Target, a nucleotidyltransferase domain-containing protein from a Deltaproteobacteria bacterium: MRHIISLSSVKAIYLNREELLEELKKACEDALKKFPTIREILLFGSLARGEETGLSDIDLFIVAENLPDNPFERIKPYFDFFADRLKIGIDIIVVNPSEKENFKELLKNSLPLIVRSKEV

Starting nanobody: QVQLQESGGGLVQPGGSLRLSCIASGRTSSIRAMGWFRQVPGKERTFVSGIMLSANFTYYVNSVKGRFTISRDRAKNTVYLQMNSLKPEDTAVYYCAADDNGDPDTYWGQGTQVTVSS

Computed backbone of the complex, before any changes:
Amino acid sequence: MRHIISLSSVKAIYLNREELLEELKKACEDALKKFPTIREILLFGSLARGEETGLSDIDLFIVAENLPDNPFERIKPYFDFFADRLKIGIDIIVVNPSEKENFKELLKNSLPLIVRSKEV
Amino acid sequence: QVQLQESGGGLVQPGGSLRLSCIASGRTSSIRAMGWFRQVPGKERTFVSGIMLSANFTYYVNSVKGRFTISRDRAKNTVYLQMNSLKPEDTAVYYCAADDNGDPDTYWGQGTQVTVSS
């Protein structure tokens, strides 16, 4: 019988918000290496506002280029990447740069995690 | 672990309207996207419309923009596809789809037939 509590202890590895954000930032830096088309990654939702509860999901907003039109296909590679690394519930929105403007209210209190520099 | 049940298909004349419903049950709190695909016999299932549940943001394939509207009722865990100005080329089996946190596979309903014919 596999020990389910060891998966729960992975979810409990983050003792506080600061530790979780440090691990999230490391994962975002690795994401830029794997997905060269990422332009931005932002945190939104309760964790971004400092209103998190014990098992709150991490809410990520990813702006990337060259995305498929089908949202069911565009989310999967990024979801698999972050879920594998963070071992905590995540929710991911993935949009191209022109679509980002439709999310101004959602992103009003967001926390930028990564912004890829423009080429000079 | 997520079950999807479609309804609202049928036979309609060109220019008519139908409203499809999809009720999600089971562990629905982790669903991040729901939407509709359609399939014509002998062809692959193709995307029609979807909604990102956390942002209430909607997507449409170009051929249905302005005619179809996706919406949700959070209280009922239900997604609707309002299909207006229907054309014969909209004839297909329409499948509800859901994408779930922690599960790499898409959940599918059994499909509902939409037929647009004189």

The target site comprises helical residues P71, F72, R74, I75, K76, F79, E99, N102, F103 and L106, strand residues D59, I90 to I93 and V95, and loop residues D57, D69 and N70. Numbering is sequential along each chain.

All structures and outcomes here come from computational predictions of the interface, not from measurement. Substitutions are always in the nanobody, and each mutant is compared with the baseline, the best design so far. The first baseline is the starting nanobody, which has no reliable pose on the target.

## Mutant 1

What does A55→V + N101→R, in CDR2 and CDR3, do? The ranking is essentially unchanged, so the baseline stays. A larger hydrophobic group and a new positive charge still leave the pose uncertain.

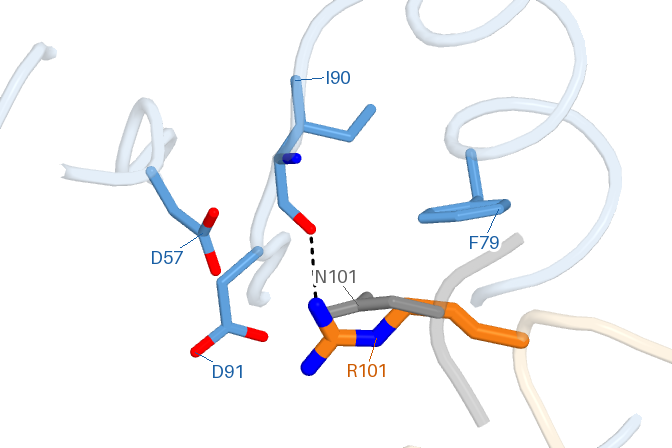
N101→R near target D57, F79, I90 and D91, with the old side chain gray, the new one orange and target residues blue. Here and below, any dashes link polar atoms that lie close in one sampled model; the description keeps to bonds found in a majority of the models.

## Mutant 2

How does R32→G + Y59→S + A98→T, spanning all three CDRs, fare? It ranks worse. Two large side chains are lost, but without a reliable pose no contact can explain the drop.

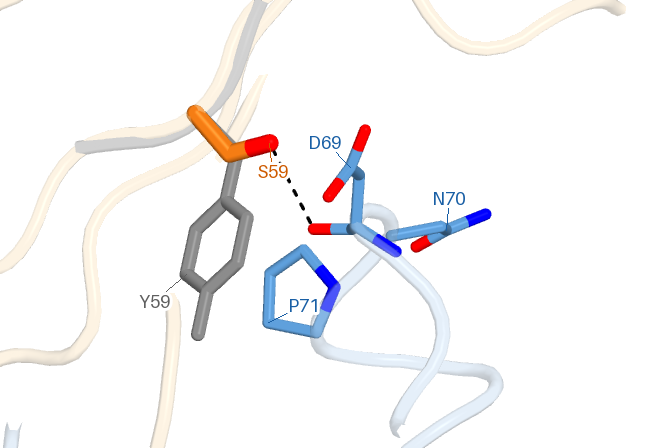
Y59→S near target D69, N70 and P71, with the old binder overlaid on the new pose.

## Mutant 3

What about R32→N + G35→P in CDR1 + S54→Y in CDR2? Predicted affinity falls, and the pose remains unresolved. Proline may strain the backbone, and this mutant also gives up the positive charge at 32, but neither cause is isolated.

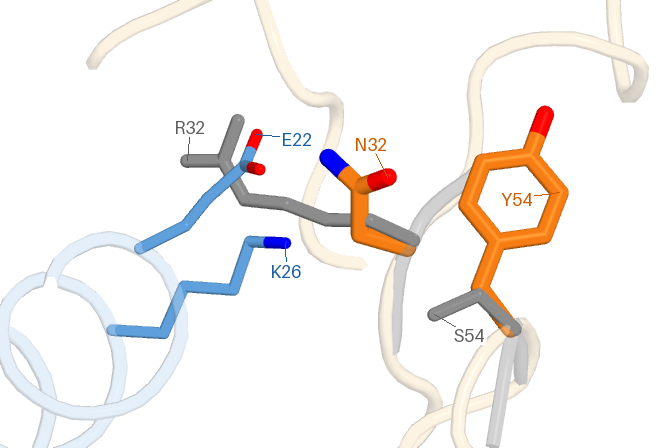
R32→N + S54→Y with target E22 and K26, the old binder overlaid on the new pose.

## Mutant 4

What follows from A98→N + D99→N + D105→V in CDR3? The mutant ranks about level, and the baseline stays. Removing two negative charges this way does not settle the pose.

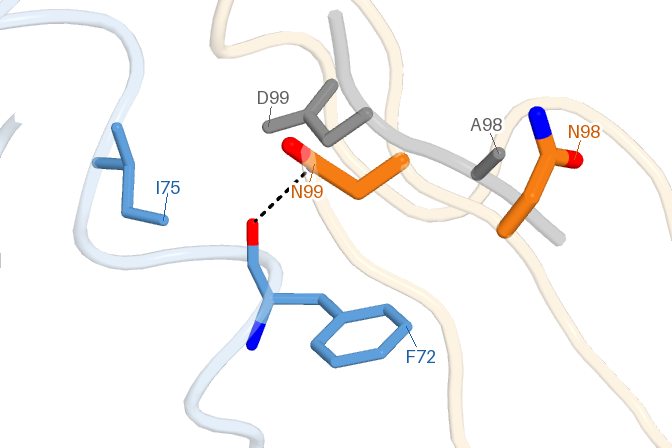
D99→N + A98→N near target F72 and I75.

## Mutant 5

How does M52→L + F57→Y in CDR2 + D103→T in CDR3 compare? It ranks better and becomes the baseline. A credible pose appears, with nanobody Y57 lying against target N102 and F103 and hydrogen bonding to N102. Nanobody L52 grazes target I93, while T103 finds no consistent partner. Tyrosine's combination of ring and polar group plausibly suits this mixed surface, though the three substitutions share the credit.

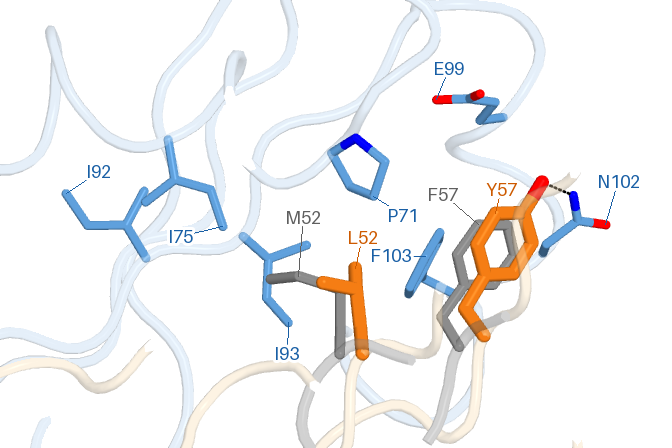
F57→Y + M52→L near target P71, I75, I92, I93, E99, N102 and F103.

## Mutant 6

What happens with L52→T + S54→E in CDR2? Predicted affinity falls, and the pose becomes uncertain. Both original residues lightly touch target I93, and S54 also brushes target D91. Threonine offers less hydrophobic surface, and glutamate may be repelled by the aspartate.

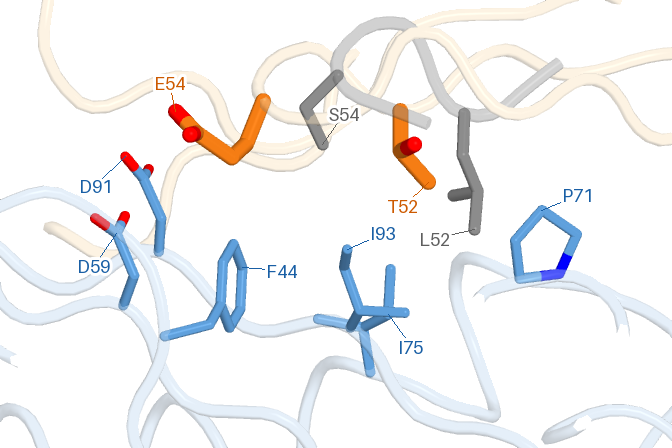
S54→E + L52→T near target F44, D59, P71, I75, D91 and I93.

## Mutant 7

Where does A33→G + Y57→F + D99→G, one substitution per CDR, rank? It ranks worse, with no dependable pose. Baseline A33 and D99 both rest on target F72, and glycines leave no side chain to do so. Phenylalanine also lacks the hydroxyl available for bonding to target N102.

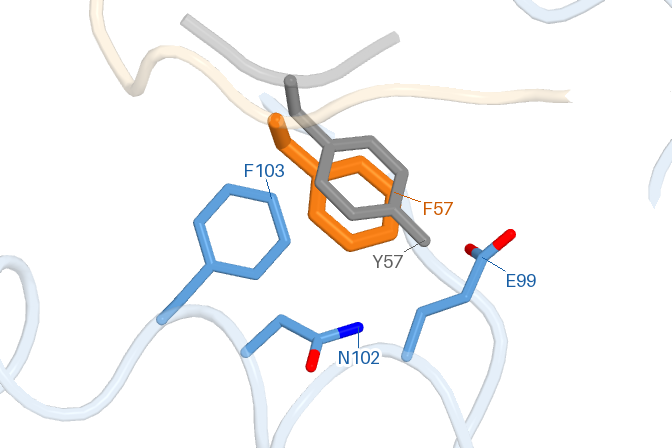
Y57→F near target E99, N102 and F103.

## Mutant 8

What do S54→T + Y59→F in CDR2 + P104→L in CDR3 change? Predicted affinity holds about steady, and the baseline stays. Nanobody T54 gains a hydrogen bond to target D91, and framework F37 meets target N70. Meanwhile F59 keeps target P71 but loses R74, and L104 rests on target F79 without the former backbone hydrogen bond to K76. Gains and losses may cancel.

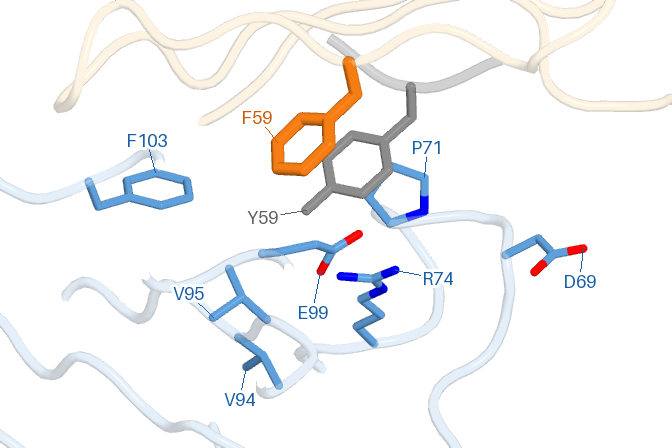
Y59→F near target D69, P71, R74, V94, V95, E99 and F103.

## Mutant 9

How does G35→A in CDR1 + Y57→F + Y59→T in CDR2 perform? It ranks worse and loses its defined pose. Position 57 again gives up its hydroxyl, and 59 loses the ring lying on target P71 and R74. Alanine also adds bulk where G35 skims target F72. Any of these could contribute.

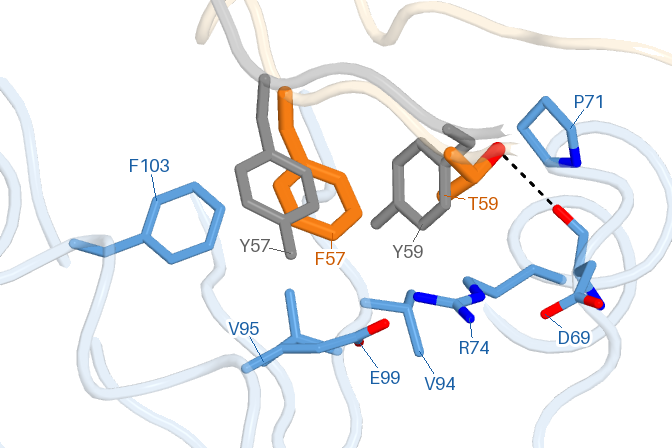
Y59→T + Y57→F near target D69, P71, R74, V94, V95, E99 and F103.

## Mutant 10

What is the effect of G35→L in CDR1 + A55→G + Y57→E in CDR2? Predicted affinity falls sharply, and no reliable pose remains. The nanobody loses both the A55 methyl and the Y57 ring that cover target F103. Glutamate may also be unwelcome near target E99, and leucine may crowd target F72.

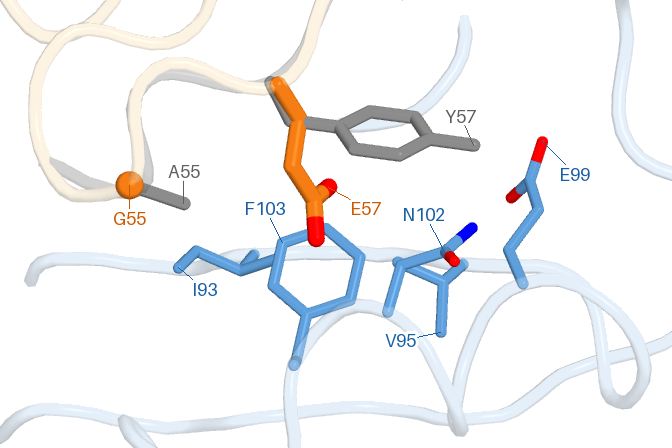
Y57→E + A55→G near target I93, V95, E99, N102 and F103, with the mutant overlaid on the earlier pose.

## Mutant 11

What does D99→S + N101→R in CDR3 bring? Predicted affinity rises, making this the baseline. Nanobody S99 keeps the contact with target F72, while R101 presses against target D91, which asparagine only grazed. Elsewhere, nanobody F37, L52 and P104 settle against target N70, I93 and K76, respectively.

A more positive loop probably suits the acidic patch of target D57, D59 and D91. N101→R also appears in mutant 1 without a gain, so any benefit may depend on an established pose or on S99.

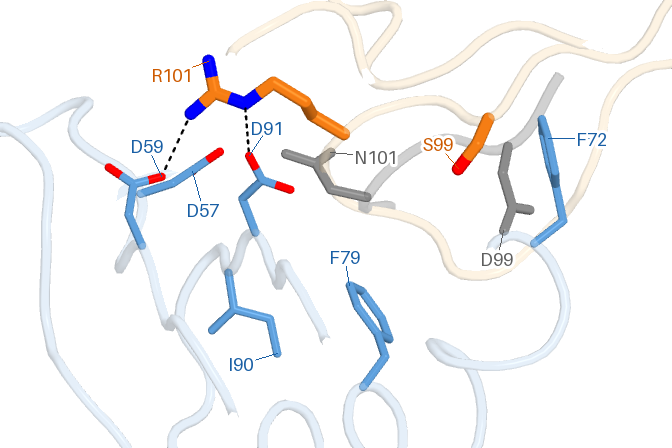
N101→R + D99→S near target D57, D59, F72, F79, I90 and D91.

## Mutant 12

What does A33→L in CDR1 do alone? The mutant ranks better and is carried forward. Alanine reaches only target F72, whereas leucine covers P71 as well, and nanobody T106 now meets F72 too. This gain belongs to one substitution, probably through fuller burial of the two hydrophobic rings.

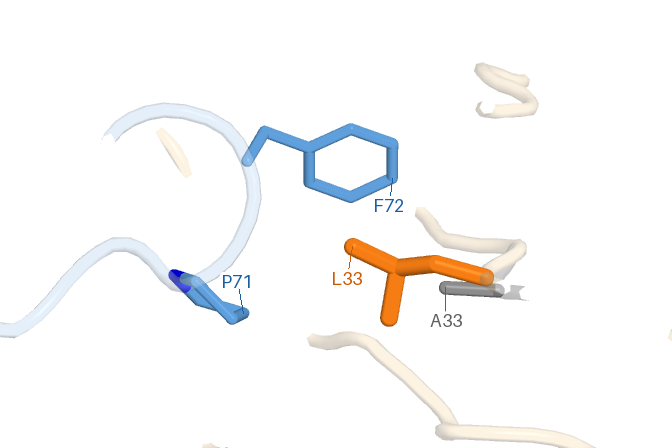
A33→L near target P71 and F72.

## Mutant 13

How does S99→R + P104→T + T106→L in CDR3 turn out? Predicted affinity rises, giving a new baseline. Nanobody position 99 leaves target F72 to lie along I75 and form a salt bridge with D91, a natural fit for arginine's long stem and charged tip. Nanobody T104 adds target I75 to its contacts with K76 and F79, and L106 keeps F72 covered with a more hydrophobic side chain. Nanobody Y57 gains target E99, while F37 loses N70. The individual contributions are not separated.

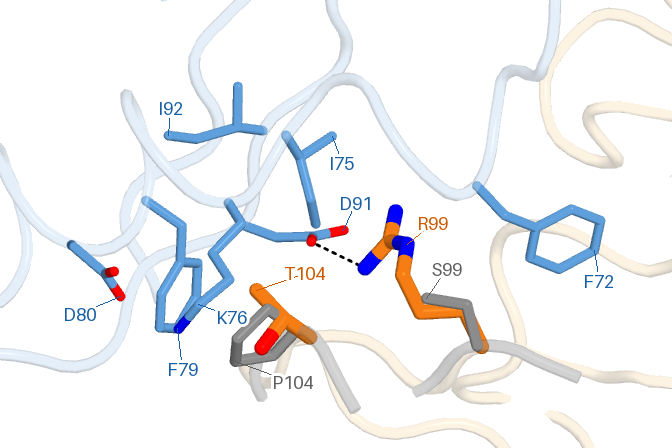
P104→T + S99→R near target F72, I75, K76, F79, D80, D91 and I92.

## Mutant 14

What comes of L33→K + L52→M + T103→S, across the three CDRs? It ranks far worse, and the pose is no longer trustworthy. Lysine brings charge to where leucine covers target P71 and F72, a likely penalty. Flexible methionine may fit target I93 and F103 less well than L52, while serine trims a residue that only brushes target I75 and F79.

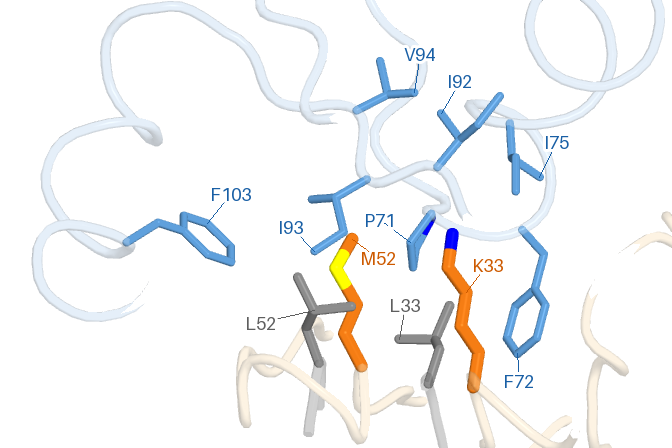
L33→K + L52→M near target P71, F72, I75, I92, I93, V94 and F103.

## Mutant 15

How does L33→I in CDR1 + A55→H + Y59→W in CDR2 rank? It ranks worse. Nanobody I33 still covers target P71 and F72, H55 reaches target L106 as well as F103, and W59 keeps P71 while adding a hydrogen bond to target E99. These contacts do not explain the decline.

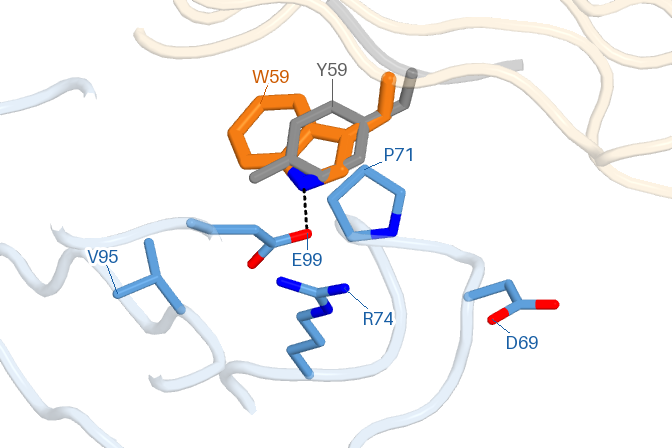
Y59→W near target D69, P71, R74, V95 and E99.

## Mutant 16

What results from S54→G in CDR2 + G102→R + L106→F in CDR3? Predicted affinity falls steeply. Nanobody G54 loses serine's light contacts with target I93 and L106, while F106 stays on target F72. Nanobody R102, replacing a glycine that skims target F79, I90 and D91, forms a salt bridge with target D57. However, nanobody R101 stops resting on D57, and R99 shifts to target F72, abandoning I75 and its D91 salt bridge. The added arginine may disrupt a loop already well arranged.

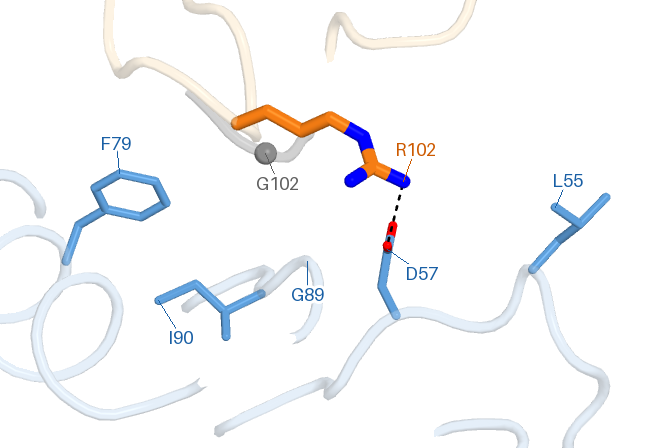
G102→R near target L55, D57, F79, G89 and I90.

## What the target wants

The best design is mutant 13, which ranks far better than the start and has a confidently predicted interface. It carries A33→L + M52→L + F57→Y + D99→R + N101→R + D103→T + P104→T + T106→L.

Final nanobody: QVQLQESGGGLVQPGGSLRLSCIASGRTSSIRLMGWFRQVPGKERTFVSGILLSANYTYYVNSVKGRFTISRDRAKNTVYLQMNSLKPEDTAVYYCAARDRGTTDLYWGQGTQVTVSS

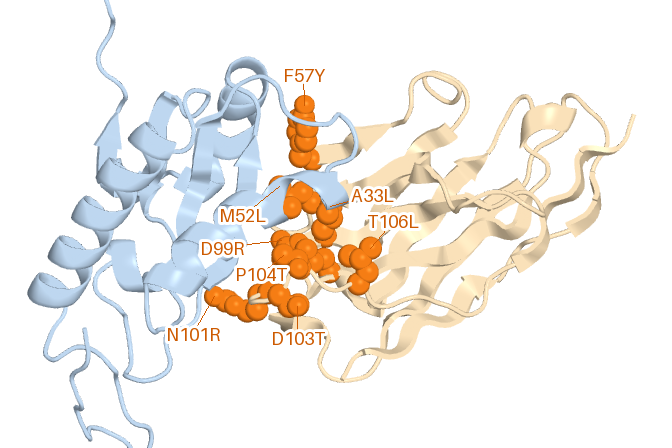
The final complex, with the target pale blue, the nanobody pale orange and side chains that differ from the start as orange spheres.

The predictions favor hydrophobic cover for target P71 and F72. Nanobody L33 and framework F47 touch both, F37, A97 and L106 surround F72, and the ring of Y59 lies on P71. Around target F103, they favor leucine at nanobody 52, which also reaches I93, alanine at 55, and tyrosine at 57, which also meets E99 and N102. Nanobody T104 covers target I75, K76 and F79.

The acidic patch is matched by arginines: nanobody R32 pairs with target D59 and D91, R99 with D91, and R101 with D57 and D59.

Although tested only in combinations, the changes the predictions argue against include charge at nanobody 33, acids at 54 or 57, losing tyrosine at 57 or the ring at 59, enlarging G35, and adding an arginine at 102. Extra contacts alone do not ensure higher predicted affinity, especially when they displace existing ones.